The target is a glutaredoxin domain-containing protein: MNIDLQGNVLIRHQSIPDCQKCEESKKILDQNKIKYTIINADKKFFGSLMKITKSTQVPQIIINGEFIGDYDQLVKYFNKENDENS

The starting design is a 74-residue minibinder: NNKEFAMFMLTELMADLAEEATGDPEKAREVIRRLERARRKGELKKVVREIYEELGGKSEDELELFLMLAEAAQ

Predicted structure:
């Protein structure tokens, strides 16, 4: 099964009602004025996602249709952009 | 840190596999218990491989996912 997610997406798992990394990721996206959608995935969807992304982290984040990683990679992603913005 | 999420996904997905393979919900519960014991003993990846083989699993991608979850849960 192929998962094709376009645009900016934060994928979280419905079994984690209090996902701190999800909330911190949302703050970073908001701070950088990124319009995104949230998918609250069930286990089947997230299992298929992990086979494609090769990541077991929550959340999993897509920017402009590309999987960039979890919270840690999102931080690095925008740190690189800020470094270029001088 | 998602260690508990990784363990949850591992047990849910392998229990589903066990029920699909055997038609027996009790087998699924046994798989969960075996995985929980294996985590406590630090043998999670070993037991994941054993269970997958016992259930007739043949997908390289599927086993790789289970092993990634096992590593994350340790």
């Amino acid at each position: 099964m192929n998962i094709d997610l376009q645009g900016n997406v934060l994928i979280r798992h419905q079994s984690i009602p209090d996902c701190q990394k999800c909330e911190e990721s949302k703050k970073i996206l908001d701070q950088n004025k990124i319009k995104y959608t949230i998918i609250n995935a069930d286990k089947k969807f997230f299992g298929s996602l992990m086979k494609i992304t090769k990541s077991t982290q929550v959340p999993q984040i897509i920017i402009n249709g590309e999987f960039i990683g979890d919270y840690d990679q999102l931080v690095k992603y925008f740190n690189k952009e800020n470094d270029e913005n001088s | 840190n998602n260690k508990e999420f990784a363990m949850f996904m591992l047990t849910e997905l392998m229990a589903d596999l066990a029920e699909e393979a055997t038609g027996d919900p009790e087998k699924a519960r046994e798989v969960i218990r075996r995985l929980e014991r294996a985590r406590r003993k630090g043998e999670l990846k070993k037991v994941v491989r054993e269970i997958y083989e016992e259930l007739g699993g043949k997908s390289e991608d599927e086993l790789e996912l289970f092993l990634m979850l096992a590593e994350a849960a340790q």

The target's site combines helical residues, including K43, F46, M50 and K51, with H13 on a strand and S15, I16, K54, T56 and V58 in loops. It offers the binder's first and fourth helices both nonpolar surface and positively charged lysines. All structures and binding outcomes here come from prediction rather than measurement.

## Step 1: L69Y

What should we expect L69Y, in the binder's fourth helix, to do to binding? It is predicted to weaken it greatly. Leucine rests against target M50 and T56, whereas the tyrosine variant finds no reliable pose. The larger, more polar ring probably fits poorly there.

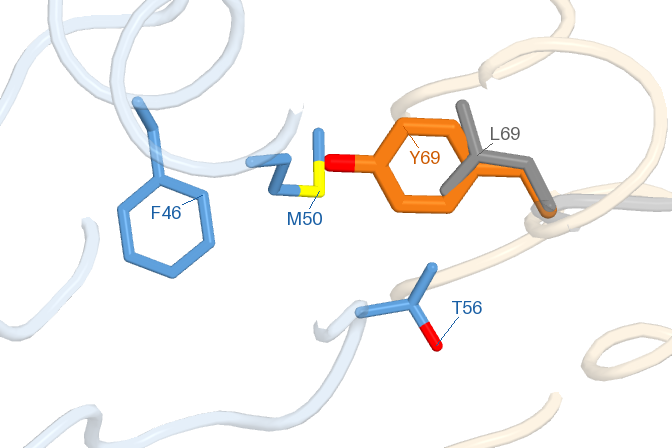
L69Y overlaid on the earlier pose, with the old side chain gray, the new one orange and target F46, M50 and T56 blue. In every panel, a dashed line is a polar contact in that particular model; the text counts only contacts that most of the models share.

## Step 2: A72V

Does A72V, further along that helix, enhance binding? Yes, predicted binding improves, and V72 is carried forward. Both alanine and valine only graze target T56, so the contacts do not explain the gain.

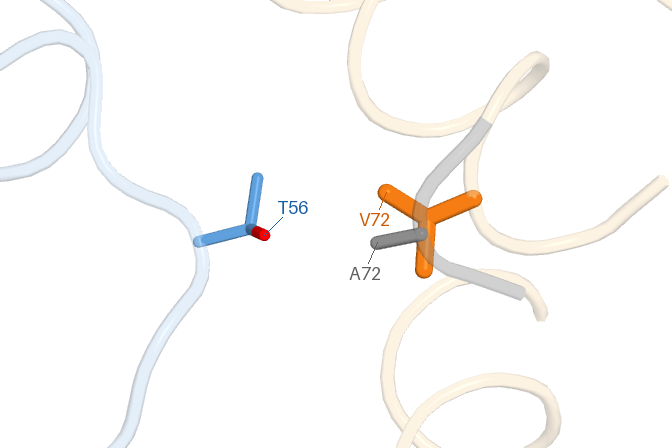
A72V beside target T56.

## Step 3: E12D

Could E12D, in the first helix, give a tighter hold? No, the modelled hold is far looser. Glutamate lies against target K43 and forms a salt bridge with it; with aspartate, no dependable pose emerges. The charge is unchanged, which suggests that side-chain length matters.

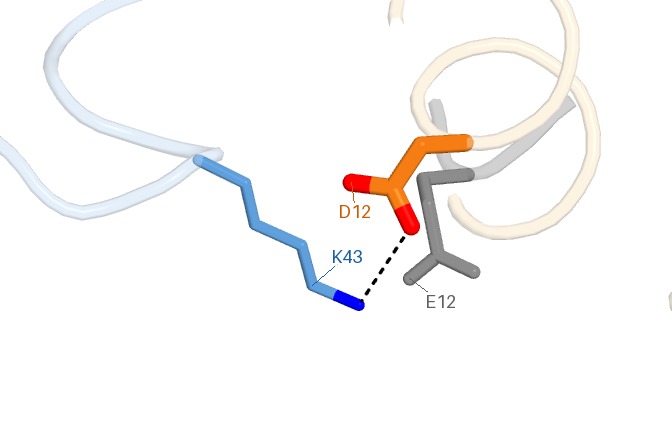
E12D beside target K43.

## Step 4: L69Y

Which binds more tightly, the best design so far or its L69Y variant, now with V72 present? The best design so far, by a wide predicted margin. Replacing the leucine against target M50 and T56 again leaves the binder without a convincing placement.

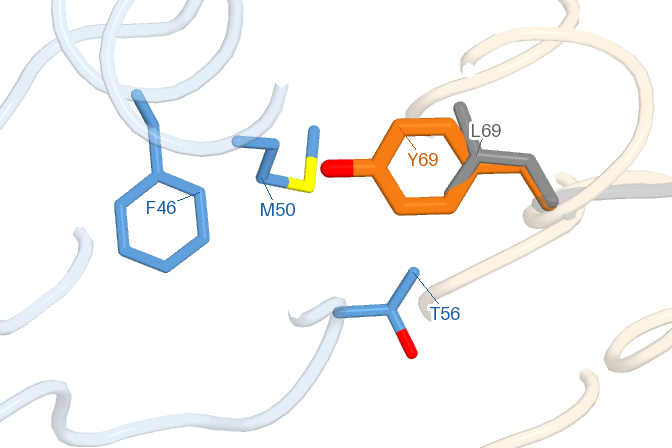
L69Y overlaid on the earlier pose, near target F46, M50 and T56.

## Step 5: L13W

What is the expected effect of L13W, in the first helix? Much weaker binding. Leucine only brushes target K43 and G47, yet the tryptophan variant has no reliable pose. A lightly engaged position may still lack room for a large ring.

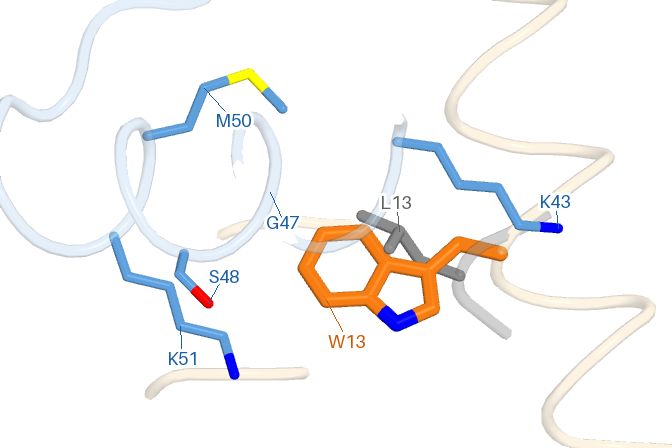
L13W with target K43, G47, M50 and K51.

## Step 6: D61H

Does D61H, in the fourth helix, strengthen binding? No, it is predicted to reduce it. Aspartate forms a salt bridge with target K54, while histidine merely skims target K51 and K54. Being mostly neutral, histidine probably attracts these lysines less.

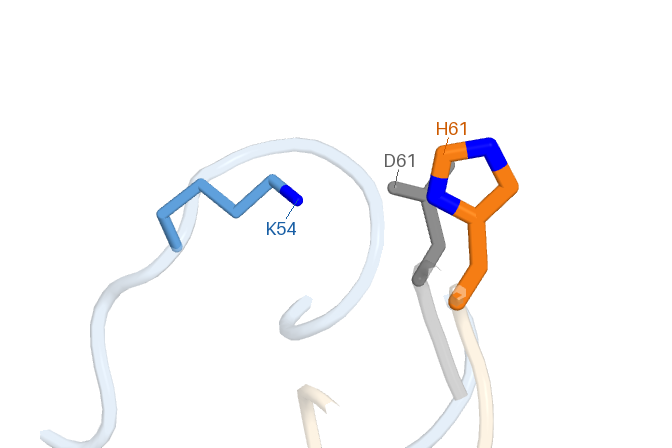
D61H beside target K54.

## Step 7: L13K

Could L13K tighten the hold? No, the computed hold is much looser. Leucine's faint contact with target K43 and G47 gives way to an uncertain pose. Lysine may be repelled by target K43, though tryptophan's result suggests a broader preference for a modest nonpolar side chain.

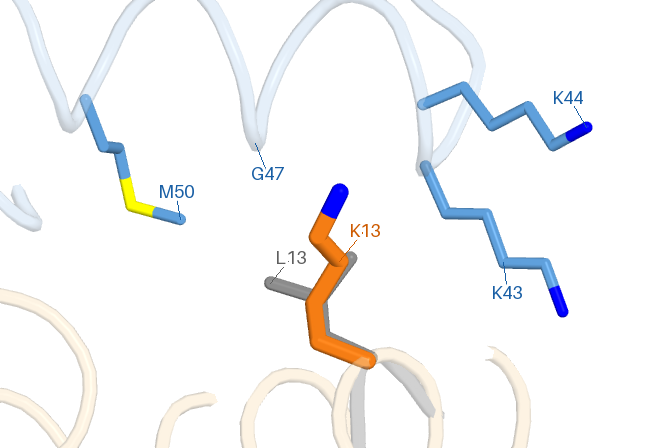
L13K overlaid on the earlier pose, near target K43, K44, G47 and M50.

## Step 8: F5Q

Compare F5Q, in the first helix, with the best design so far: which binds more tightly? The variant, by a large predicted margin, so Q5 is kept alongside V72. Phenylalanine contacts target H13, I16, F46 and V58, and the smaller, polar glutamine retains only I16.

Its neighbors adjust, however. Binder F8 gains target I16, binder M9 trades target K43 for V58, and binder E12 exchanges its salt bridge to target K43 for a hydrogen bond to target H13. Removing the ring may let the whole helix seat better.

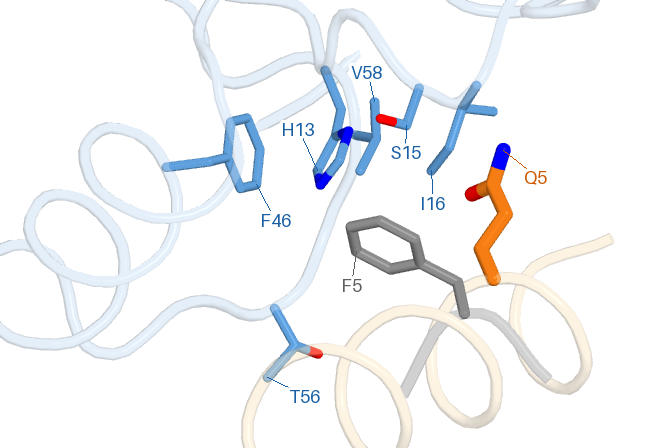
F5Q with target H13, I16, F46 and V58.

## Step 9: L13W

With Q5 in place, what should L13W do to binding? It is expected to diminish it sharply. Leucine now grazes target K43 and M50, and tryptophan again yields no trustworthy pose. The adjusted interface apparently still cannot accommodate its bulk.

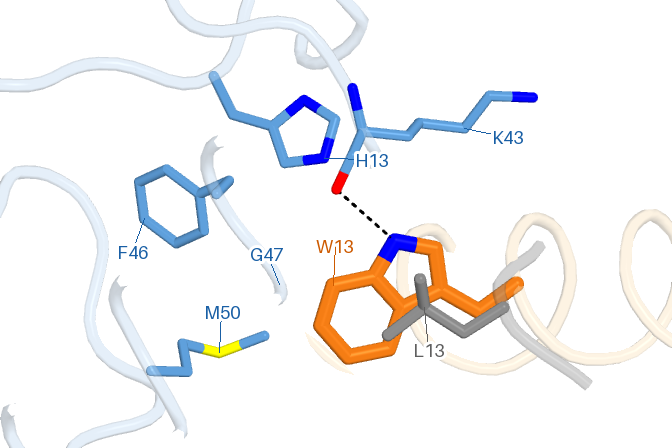
L13W with target H13, K43, F46, G47 and M50.

## Step 10: L65S

Does L65S, in the fourth helix, improve binding? No, predicted binding falls steeply. Leucine covers target G47, M50 and K51, while the serine variant has no clear placement. Small, polar serine probably cannot replace that nonpolar packing.

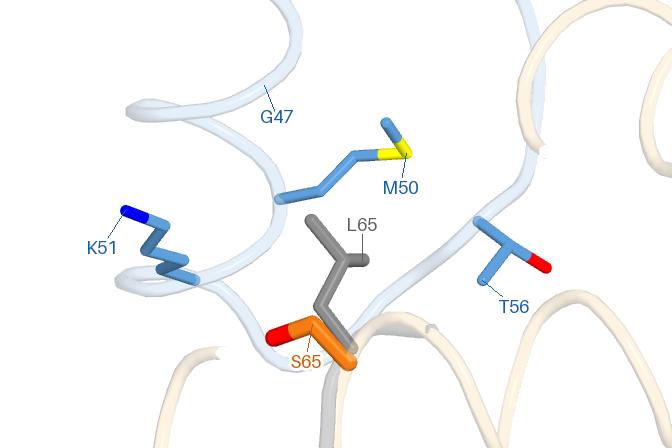
L65S overlaid on the earlier pose, near target G47, M50, K51 and T56.

## Step 11: D16E

Could D16E, in the first helix, give a firmer grip? No, the modelled grip is far weaker. Aspartate sits against target K43 in a salt bridge; glutamate instead pairs with target K51, in a different pose. The extra length may suit the original pairing poorly.

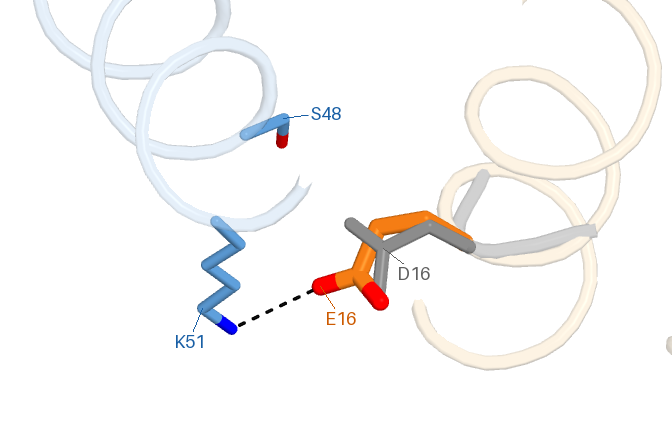
D16E near target S48 and K51, with the old binder overlaid on the new pose.

## Step 12: D16W

Which binds more tightly, D16W or the best design so far? The prediction strongly favors the best design so far. Tryptophan cannot form aspartate's salt bridge with target K43, and no reliable pose appears. Together with D16E, this suggests a need for a short acidic side chain.

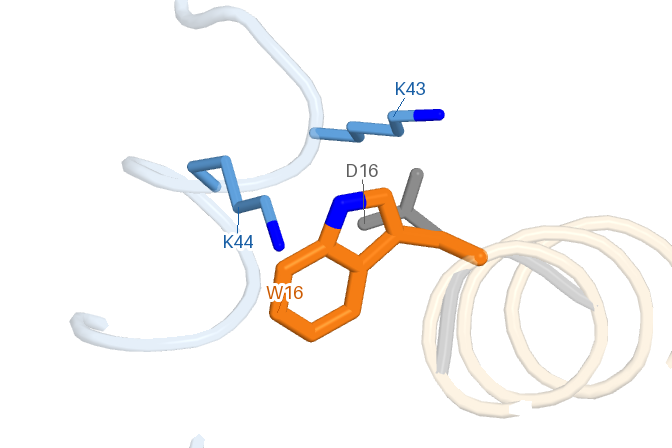
D16W overlaid on the earlier pose, near target K43 and K44.

## Step 13: D61H

What do we expect from D61H now that Q5 is present? A large loss of predicted binding. Aspartate here only brushes target K51, yet histidine leaves the pose undetermined. Direct contacts do not explain so large a loss, though negative charge near the target's lysines may matter.

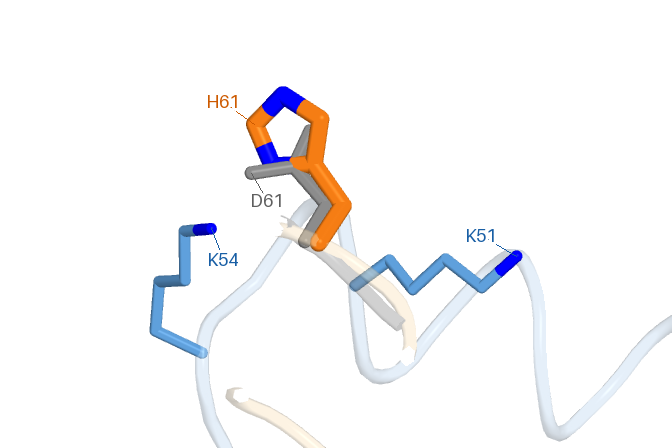
D61H overlaid on the earlier pose, near target K51 and K54.

## Step 14: M9Q

Does M9Q, in the first helix, enhance binding? No, computed binding is much weaker. Methionine nestles among target H13, F46, M50 and V58. In a different pose, glutamine meets target E66 and F67, hydrogen bonding to the latter's backbone. A polar amide probably suits the original, largely nonpolar patch poorly.

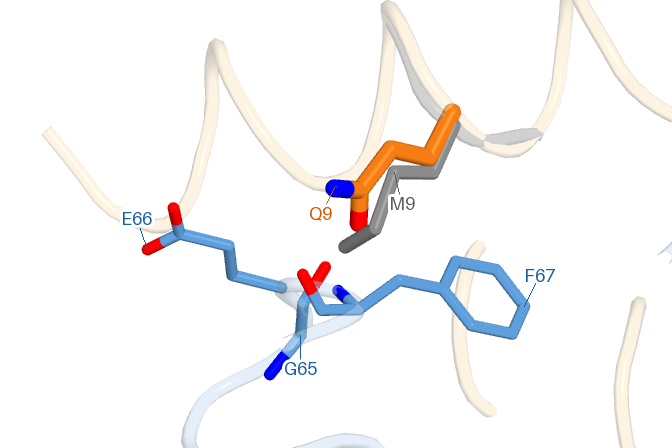
M9Q near target G65, E66 and F67, with the old binder overlaid on the new pose.

## Step 15: L69H

Could L69H hold the target more tightly? No, the predicted hold is far looser. Leucine's packing against target M50 and T56 gives way to an uncertain placement. Like tyrosine, histidine brings a flat ring with polar atoms where an aliphatic chain seems preferred.

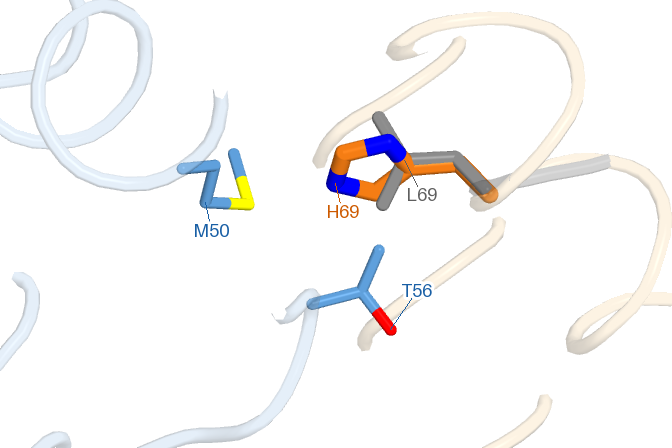
L69H overlaid on the earlier pose, near target M50 and T56.

## Step 16: L65F

Between L65F and the best design so far, which binds more tightly? The best design so far is predicted to, by a long way. Leucine lies against target G47, M50 and K51, but phenylalanine meets target V9, I11, I39, F45 and I62 in another pose. Taken with serine's result, this suggests that size and shape matter alongside hydrophobicity.

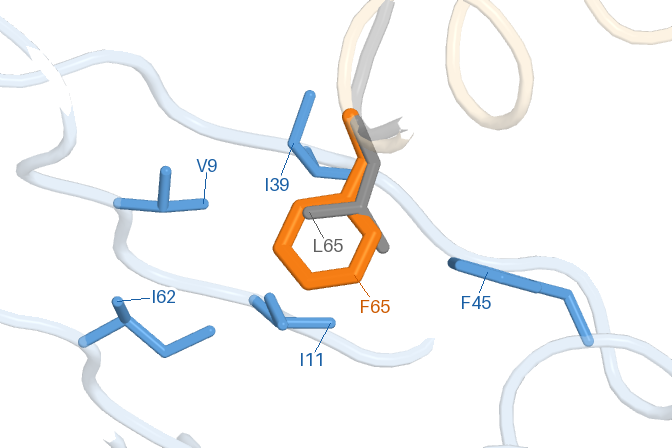
L65F near target V9, I11, I39, F45 and I62, with the old binder overlaid on the new pose.

## Step 17: N2L

How should N2L, at the start of the first helix, affect binding? It is expected to weaken it greatly. Asparagine scarcely reaches target K21, yet the leucine variant has no dependable pose. The contacts leave this unexplained.

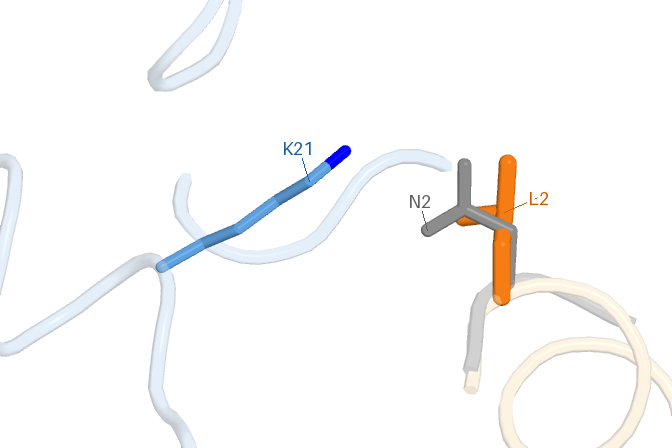
N2L overlaid on the earlier pose, near target K21.

## Step 18: E64R

Does E64R, in the fourth helix, strengthen binding? No, modelled binding declines. Glutamate forms a salt bridge with target K54, whereas arginine rests on target I39 in a changed pose. A positive charge beside that lysine plausibly disfavors the original arrangement.

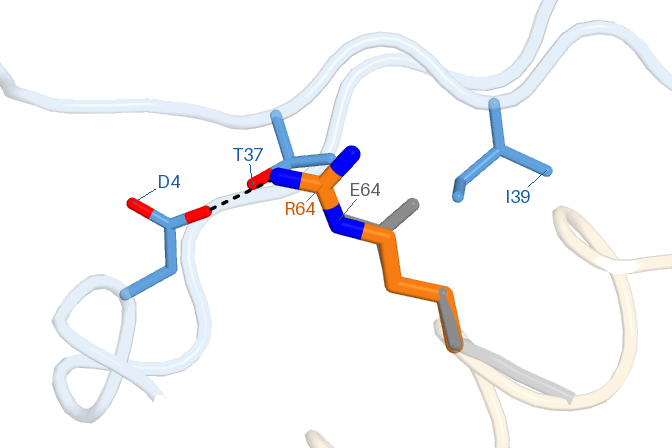
E64R near target D4, T37 and I39, with the old binder overlaid on the new pose.

## Step 19: E64D

Could E64D give a tighter hold? No, the predicted hold stays similar, and E64 is retained. Aspartate loses the salt bridge to target K54 and makes no consistent contact, while binder E62 loses its packing against target K51. The bridge thus seems dispensable, at least while the charge stays negative.

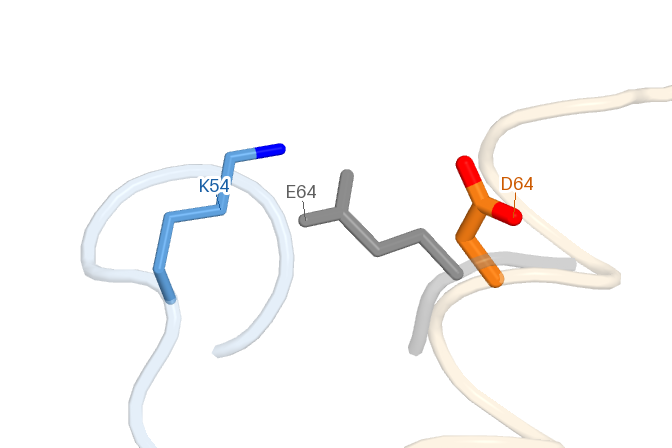
E64D beside target K54.

## The final design

The best design overall carries A72V and F5Q and is predicted to bind far better than the start, with a confidently modelled interface.

Its sequence is: NNKEQAMFMLTELMADLAEEATGDPEKAREVIRRLERARRKGELKKVVREIYEELGGKSEDELELFLMLAEVAQ

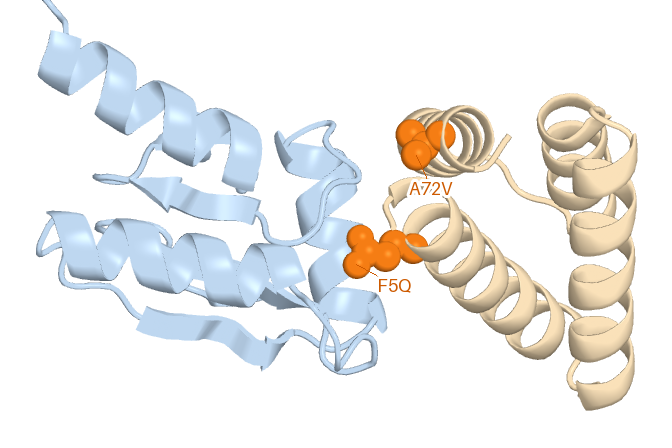
The final complex, with the target pale blue, the binder pale orange and the substituted side chains Q5 and V72 as orange spheres.

So what does this target want from a binder? The predictions favor medium-sized, nonaromatic, nonpolar side chains around target M50. Binder M9, L65 and L69 all meet it, with M9 also reaching target H13, F46 and V58. Binder F8 adds packing against target S15 and I16, and binder M68 against target K54 and T56, though neither is varied here. Glutamine is favored over phenylalanine at binder position 5, and valine over alanine at 72.

Near the target's lysines, the predictions favor acidic residues. Length appears to matter beside target K43, where the binder does best with glutamate at 12 and aspartate at 16. Aspartate is preferred to histidine at 61, and either acid serves at 64.

They argue against rings at binder positions 13, 16, 65 and 69, polar replacements at 9 and 65, and positive charge at 13 and 64. They also favor keeping binder N2, L13 and D61, however lightly these touch the target.